Side-chain replacements in a minibinder against a relaxase domain protein

The target was a relaxase/mobilization nuclease domain-containing protein from Enterobacterales, possibly a single domain of it: MKGSVAKTGKSFKNRVDYILKDDHDFICSNMASDYNNVSDLTDEFKAVSSFRQDIKKPVFHAFLSLPKDEKLTDEKWQEIAKDYLKEMNIDIEKHQYICVRHNDTDKEHIHIVANRVGLDGSVWLGQHSAFNTIAACERLEVKHGLTITQGLK

The starting binder was a 90-residue minibinder: MIIELILKVKDGLYVAGNARAEGETVIVNLYQIKNGVEEYVDTIRVKVKDAVKEIKKYLELAGKNPEKRELFMVAIMVMIDKRHEYRMSQ

In silico complex, binder last:
């Protein structure tokens, strides 16, 4: 499993539009809005990010990809998405997130969008997030019995 | 008391909550724990169909009332979890 992190973003609307623009499957969220409602999701994210208006780039976006022809169940993707956030020290009891699966390539993958501003007004700093994502994916491969992509096959 | 979520407000002060479904109604109980003493704070009763509206109301209250933010966040999070659980069961 290979993980990548997008540049920290300014606009929840743009990021939610992007992950929902094509055919997608809902995996998990801790948000109240319907997973296909861009306007409601955007407003819900922004209500929390407004607790810290000094944070100009509150959008965290990661995507985790399987090797070609590998697939996981919804339940396994839900576990992996939550475990990824824990590995990144993003506390899902404080930080909003939504996870969707895309099948627009030959590799099954999920998108995770999270708020760097927590419900308590704390901020996830996200230092070294690309390197930490690589390390997190290596640990998740072992924990969940996935194909090892970063070393021996 | 069954605690589903607990948040620290400051040293010696926590807020806690749980939620349950009774038919199509979500019932949220809120508590505070002050120097180790649990005190009942409030009960929220909301129909599942109205839960999103109620959650948005509490998000606005949390923004306007920083001193009660943790209490409102406990209410929000347990309502969200119970609403998701109810929808998964339909």
């Amino acid at each position: 499993m290979k993980g990548s992190v997008a540049k920290t973003g300014k606009s929840f609307k743009n990021r939610v539009d992007y992950i929902l623009k094509d055919d997608h499957d809902f995996i998990c969220s801790n948000m109240a809005s319907d997973y296909n409602n861009v306007s409601d999701l955007t407003d819900e994210f922004k209500a929390v990010s407004s607790f810290r208006q000094d944070i100009k780039k509150p959008v965290f976006h990661a995507f985790l990809s399987l090797p070609k022809d590998e697939k996981l169940t919804d339940e396994k993707w839900q576990e992996i998405a939550k475990d990824y956030l824990k590995e990144m020290n993003i506390d899902i009891e404080k930080h909003q997130y939504i996870c969707v699966r895309h099948n627009d390539t030959d590799k099954e993958h999920i998108h995770i969008v999270a708020n760097r501003v927590g419900l308590d007004g704390s901020v996830w700093l996200g230092q070294h997030s690309a390197f930490n994502t690589i390390a997190a994916c290596e640990r998740l491969e072992v924990k969940h019995g996935l194909t090892i992509t970063q070393g021996l096959k | 008391m069954i605690i589903e979520l607990i948040l620290k407000v400051k040293d010696g002060l926590y807020v806690a909550g749980n939620a349950r479904a009774e038919g199509e109604t979500v019932i949220v109980n809120l508590y505070q724990i002050k120097n180790g003493v649990e005190e009942y704070v409030d009960t929220i009763r909301v129909k599942v169909k109205d839960a999103v509206k109620e959650i948005k109301k509490y998000l606005e209250l949390a923004g306007k009332n920083p001193e009660k933010r943790e209490l409102f966040m406990v209410a929000i999070m347990v309502m969200i979890d119970k609403r998701h659980e109810y929808r998964m069961s339909q």

All structures and outcomes here were computed rather than measured, so every effect on binding should be read as a prediction.

The site centred on a helical stretch of the target carrying Asp40, Glu44, Ala47 and Phe51. Loops supplied most of the rest: one from Asn30 to Tyr35, another around Glu93, and a third bearing Leu119 and Asp120. It was a largely acidic surface with hydrophobic patches.

In the starting model, the binder's first helix set Ile55 against target Ala32 and Leu59 against target Ala47, while its Lys56 formed a salt bridge with target Asp40. From the second helix, Arg69, Met73 and Met77 together covered the target's Phe51, Leu119 and Asp120. Further along that helix, Ile80, Arg83, His84 and Arg87 met the target loop beginning at Asn30, with both arginines paired to its Asp34. Each replacement was made in the parent sequence, meaning the best-ranked binder at that point.

The first trial changed Ala51 to Ser in the binder's first helix, and the design ranked far better. Neither side chain made a consistent contact with the target, so the interface did not explain the gain. An effect of the hydroxyl on the binder's own structure is possible, but only a guess. Ser51 was carried forward.

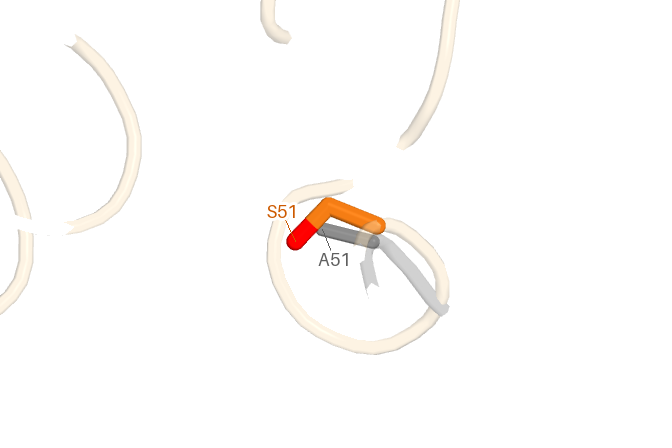
Binder Ala51 to Ser, with the old side chain in gray and the new one in orange; target residues, blue in other close-ups, are too distant to be drawn. The close-ups each come from a single predicted structure, whose polar contacts are dashed; a bond that most other predictions lack is treated as absent in the text.

Trial 2 took Leu59 to Ala in the same helix and ranked far worse. The leucine had rested against target Ala47, and without it the binder could not be placed on the target with confidence. In this parent sequence, the larger hydrophobic side chain may have helped seat the helix. Leu59 was kept.

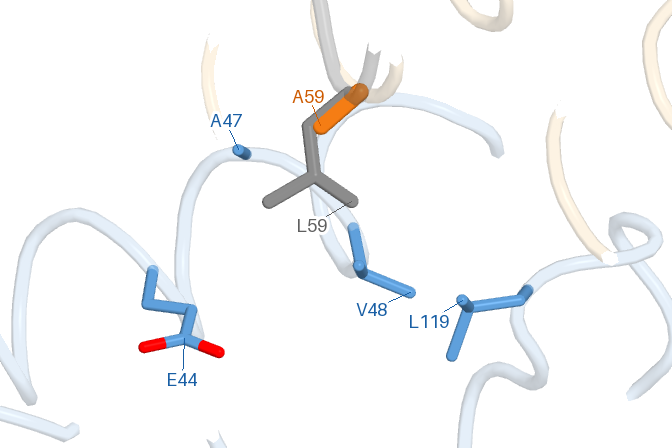
Binder Leu59 to Ala, overlaid beside target Glu44, Ala47, Val48 and Leu119.

In trial 3, Leu5 to Arg in the binder's first strand ranked better. Leucine had lain against target Glu93 with nothing to offer its carboxylate, whereas arginine formed a salt bridge with it. Binder Arg83 also picked up a contact with target Ala32. The charge match is the likeliest reason for the gain, and Arg5 joined Ser51 in the parent sequence.

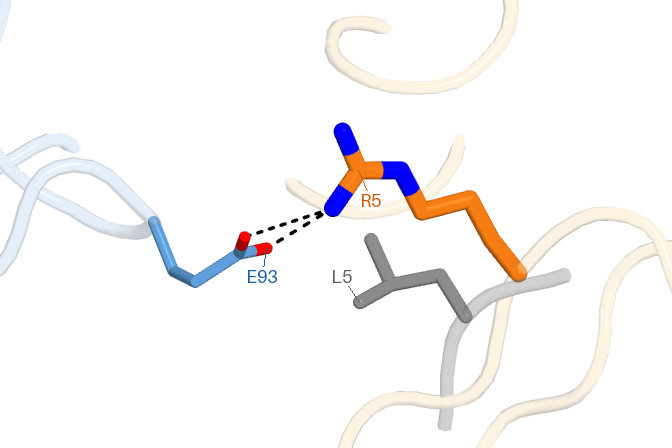
Binder Leu5 to Arg, overlaid beside target Glu93.

Trial 4, Arg69 to Val in the second helix, ranked far worse. Arginine had stretched across target Phe51 and Asp120, while the short, branched valine only grazed target Leu119 and Asp120. Two other contacts of the parent sequence also went, binder Ala62 with target Phe51 and binder Met73 with target Lys94, although binder Leu59 gained one with target Val48. Valine probably lacked the reach for this position, and Arg69 stayed.

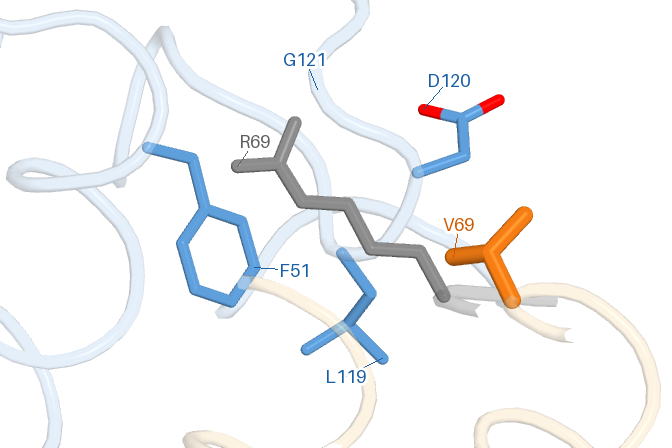
Binder Arg69 to Val, with target Phe51, Leu119, Asp120 and Gly121.

One helical turn along, trial 5 changed Met73 to Tyr, which ranked much worse. Methionine had fitted against target Lys94, Leu119 and Asp120. Tyrosine kept those neighbours and added hydrogen bonds to the backbone of target Glu93 and Lys94, and binder Leu59 again reached target Val48. The contacts therefore did not account for the result. A rigid ring may have been harder to accommodate than a flexible chain, and new hydrogen bonds need not repay the cost of taking polar groups out of water. The replacement was dropped.

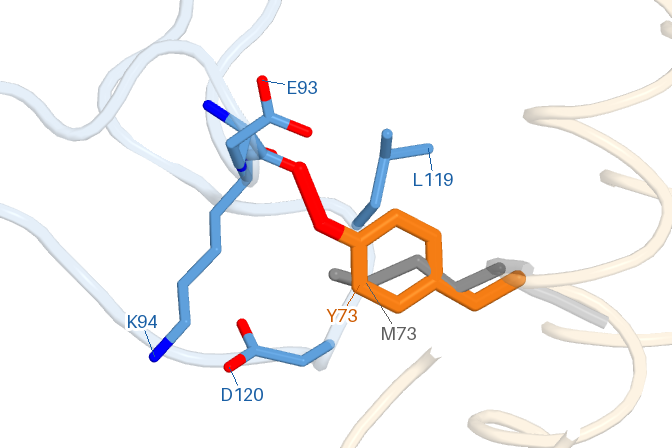
Binder Met73 to Tyr, with target Glu93, Lys94, Leu119 and Asp120.

With Arg69 to Ile in trial 6, the design ranked far worse than the parent sequence and was set aside. Isoleucine still met target Asp120 but lost the arginine's contact with target Phe51. As with valine, a more hydrophobic side chain seemed a poor exchange for one that could lie along an aromatic ring and bring positive charge near an aspartate.

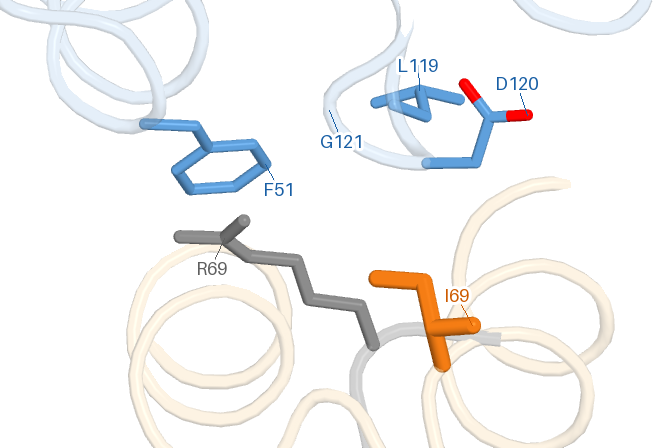
Binder Arg69 to Ile, with target Phe51, Leu119, Asp120 and Gly121.

Trial 7 changed Gly63 to Phe in the first helix, and it ranked far worse. Glycine had only brushed target Phe51, and the variant gave no reliable model of the complex. Pairing two aromatic rings takes space, and the helix may have passed too close to the target to allow it. Gly63 was retained.

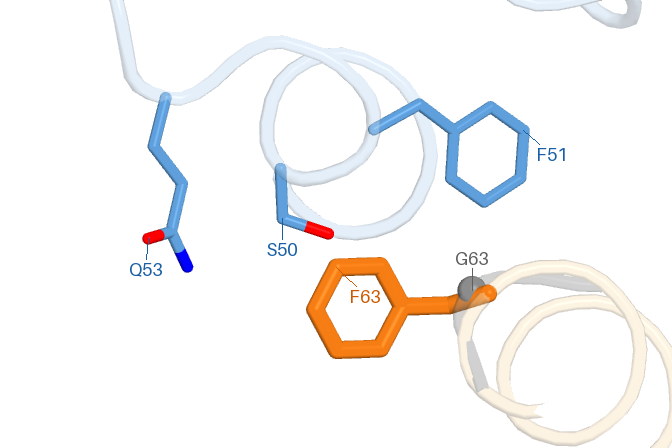
Binder Gly63 to Phe, with target Ser50, Phe51 and Gln53.

Near the binder's C terminus, Arg87 to Tyr ranked much worse in trial 8 and was not kept. The arginine had formed a salt bridge with target Asp34, which a neutral tyrosine cannot do. The binder's position became uncertain, suggesting that the arginine helped hold this end of the second helix against the target loop.

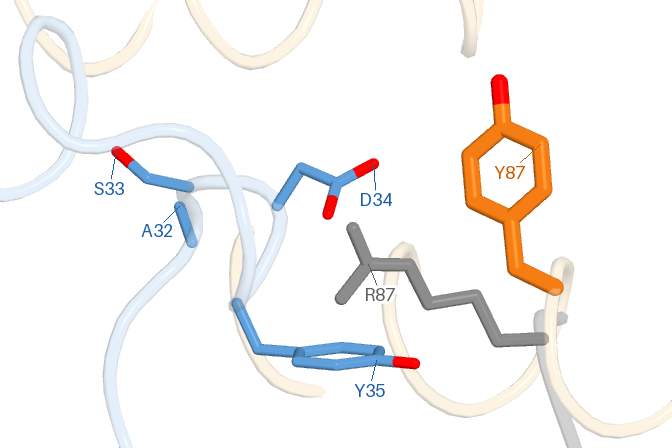
Binder Arg87 to Tyr, with target Ala32, Ser33, Asp34 and Tyr35.

The replacement in trial 9 was Met73 to Arg, and it ranked far worse. Where methionine had sat among target Lys94, Leu119 and Asp120, arginine yielded no dependable arrangement. The aspartate might have welcomed a positive charge, but the lysine and leucine were less suitable company. Taken with the tyrosine result, this suggested a preference for a flexible, nonpolar side chain, and Met73 remained.

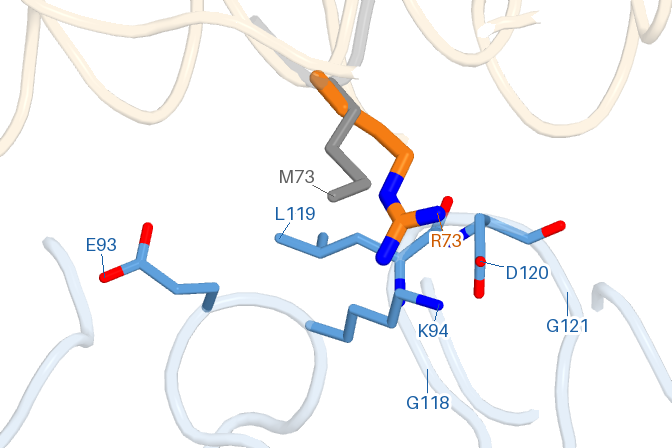
Binder Met73 to Arg, overlaid beside target Glu93, Lys94 and Gly118 through Gly121.

Trial 10 took Arg5 to Tyr and ranked far worse. The salt bridge to target Glu93 disappeared, and tyrosine found no lasting partner in its place. Binder Ala62 also came away from target Phe51, and binder Met73 from target Lys94, while binder Lys56 added packing against target Asp40. Losing the arginine apparently loosened more than its own contact. The parent sequence was unchanged.

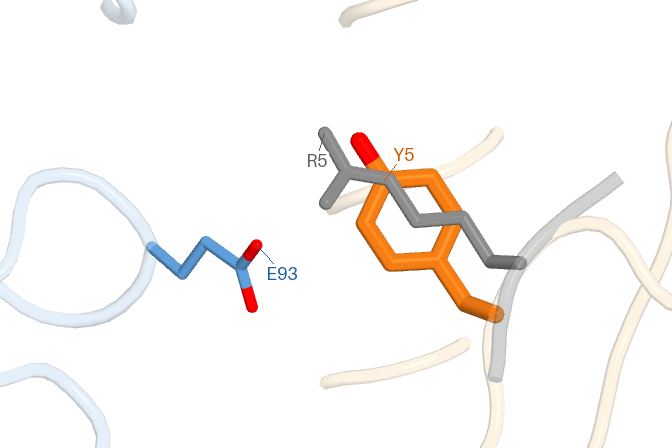
Binder Arg5 to Tyr, with target Glu93.

Arg5 to Gly, in trial 11, ranked worse and was also discarded. With no side chain, glycine could not keep the salt bridge to target Glu93 or any regular contact, and binder Arg83 lost its packing against target Ala32. Both interactions had arrived with Arg5, so their loss plausibly explained the decline.

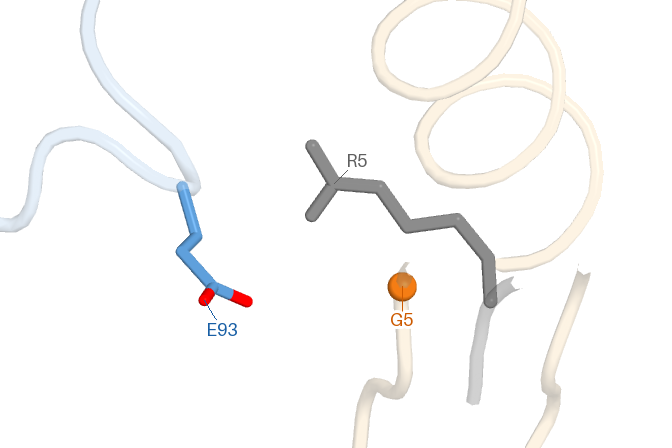
Binder Arg5 to Gly, with target Glu93.

In trial 12, Ala62 to Tyr in the first helix ranked far worse. The alanine's methyl group had touched target Phe51, and with tyrosine there the complex could not be modelled convincingly. Crowding is a reasonable inference, since an aromatic ring at neighbouring binder position 63 had fared the same way. Ala62 stayed.

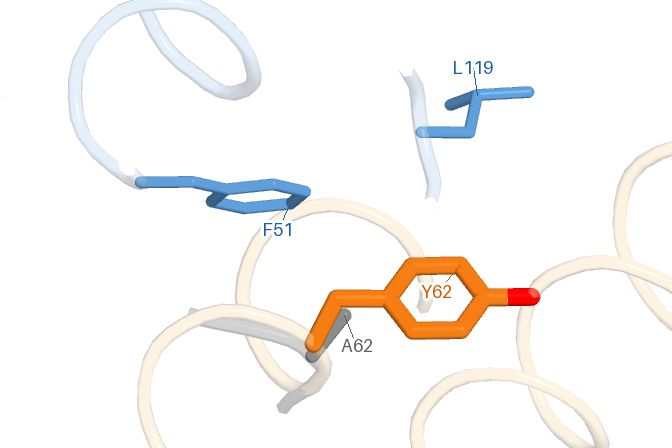
Binder Ala62 to Tyr, overlaid beside target Phe51 and Leu119.

Trial 13 changed Arg69 to Tyr, and the variant ranked much worse. Arginine's contacts with target Phe51 and Asp120 gave way to a poorly defined complex. Tyrosine is larger than valine or isoleucine, so size alone did not appear to be enough. All three lack arginine's combination of length, flexibility and charge, and the parent sequence kept Arg69.

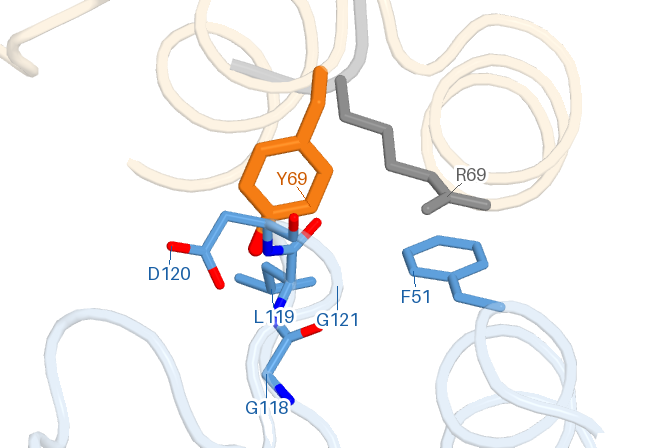
Binder Arg69 to Tyr, overlaid beside target Phe51 and Gly118 through Gly121.

A charge reversal, Arg87 to Glu, ranked far worse in trial 14. It removed the salt bridge with target Asp34, and no trustworthy placement of the binder emerged. Repulsion between carboxylates may have contributed, but neutral tyrosine had also done badly, so loss of the arginine is the simpler explanation. Arg87 was kept.

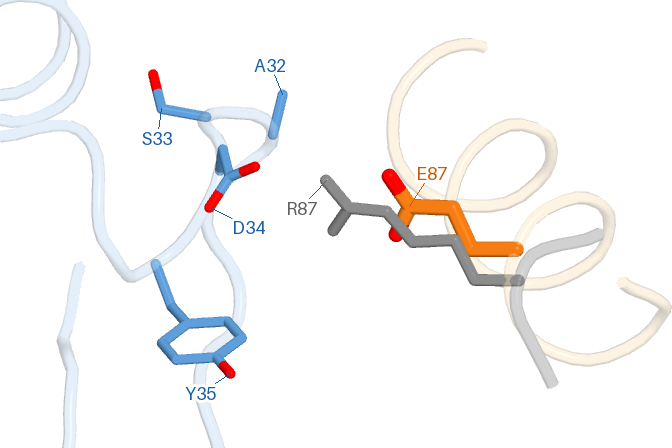
Binder Arg87 to Glu, with target Ala32, Ser33, Asp34 and Tyr35.

For trial 15 the replacement was Arg5 to Asn, which ranked far worse and was dropped. Asparagine, shorter and uncharged, lost the salt bridge to target Glu93 and made no persistent contact, although binder Arg69 gained a hydrogen bond to the backbone of target Asp120. Polarity alone seemed insufficient at position 5. The contacts did not show why asparagine cost more than glycine.

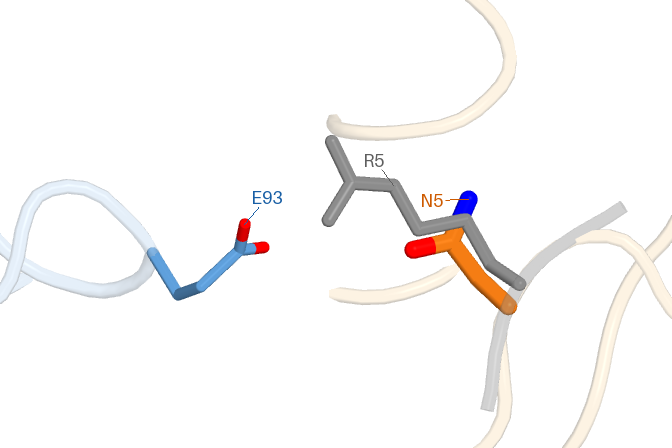
Binder Arg5 to Asn, with target Glu93.

Trial 16 repeated Leu59 to Ala, now in the parent sequence containing Arg5, and it ranked far better. Alanine still touched target Ala47, as leucine had, but the binder shifted on the target. Binder Arg5 exchanged its salt bridge with target Glu93 for a hydrogen bond to that residue's backbone. Binder Leu7 came against target Asp120 and binder Val52 against target Ser33, while binder Ile55 left target Ala32 and the salt bridge from binder Lys56 to target Asp40 broke.

The smaller side chain probably let the first helix settle differently. Only Leu5 to Arg separated this design from the one in trial 2, so the effect of Ala59 depended on position 5, perhaps because arginine could secure the shifted arrangement with a side-chain hydrogen bond that leucine cannot make. Ala59 was carried forward.

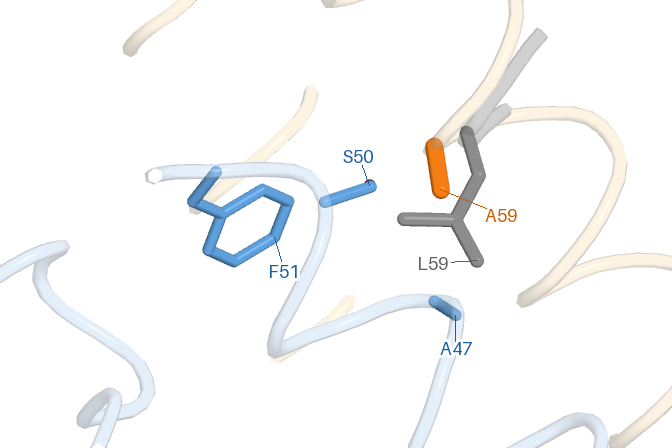
Binder Leu59 to Ala, overlaid beside target Ala47, Ser50 and Phe51.

In trial 17, Phe72 to Tyr in the second helix ranked worse than this new parent sequence. Neither ring engaged the target consistently, and the one change at the interface, a new contact between binder Ile80 and target Met31, did not explain the decline. The hydroxyl may have been awkward within the binder itself. Phe72 was retained.

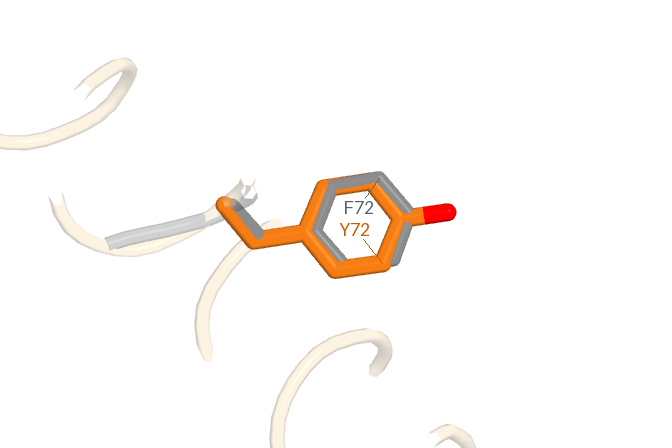
Binder Phe72 to Tyr, with no target residue near enough to be drawn.

The best design overall came from trial 16. It combined Leu5 to Arg, Ala51 to Ser and Leu59 to Ala, ranked far better than the start, and had a confidently predicted interface.

Its sequence was: MIIERILKVKDGLYVAGNARAEGETVIVNLYQIKNGVEEYVDTIRVKVKDSVKEIKKYAELAGKNPEKRELFMVAIMVMIDKRHEYRMSQ

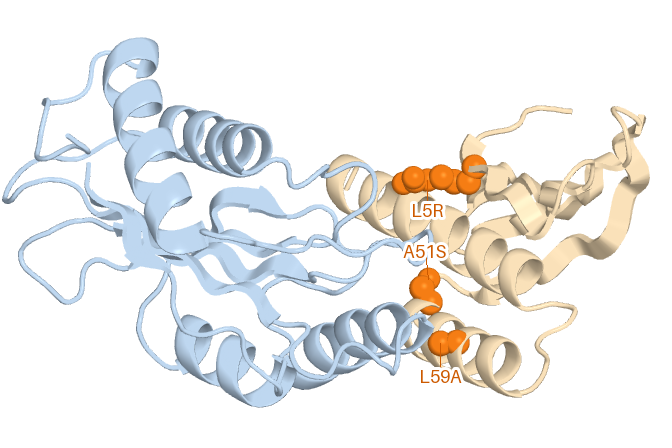
The whole final complex, with the target in pale blue, the binder in pale orange, and the changed side chains Arg5, Ser51 and Ala59 as orange spheres.

For this target, the predictions favored a binder whose second helix carried most of the interface. At one end, binder Arg69 hydrogen-bonded to the backbone of target Phe51, and the nonpolar binder residues Met73, Ile76 and Met77 together covered target Phe51, Leu119 and Asp120. Binder Ile80 lay against target Ala32 and Glu44. At the other end, the target loop was matched by charge and hydrogen-bond donors: binder Arg83 paired with its Asp34, binder His84 bonded to its backbone at Met31, and binder Arg87 bonded to its backbone from Met31 to Ser33 while resting on its Tyr35. Of these binder positions, only 69, 73 and 87 were varied, all before the shift.

Elsewhere on the binder, the predictions favored arginine at position 5 to reach target Glu93, serine at 51, and alanine at 59 opposite target Ala47, provided Arg5 was present. Binder Leu7 and Val52 added further packing. The changes they disfavored were aromatic bulk at 62 or 63, tyrosine or arginine in place of Met73, a hydroxyl on Phe72, and giving up the long, positively charged side chains at 5, 69 and 87.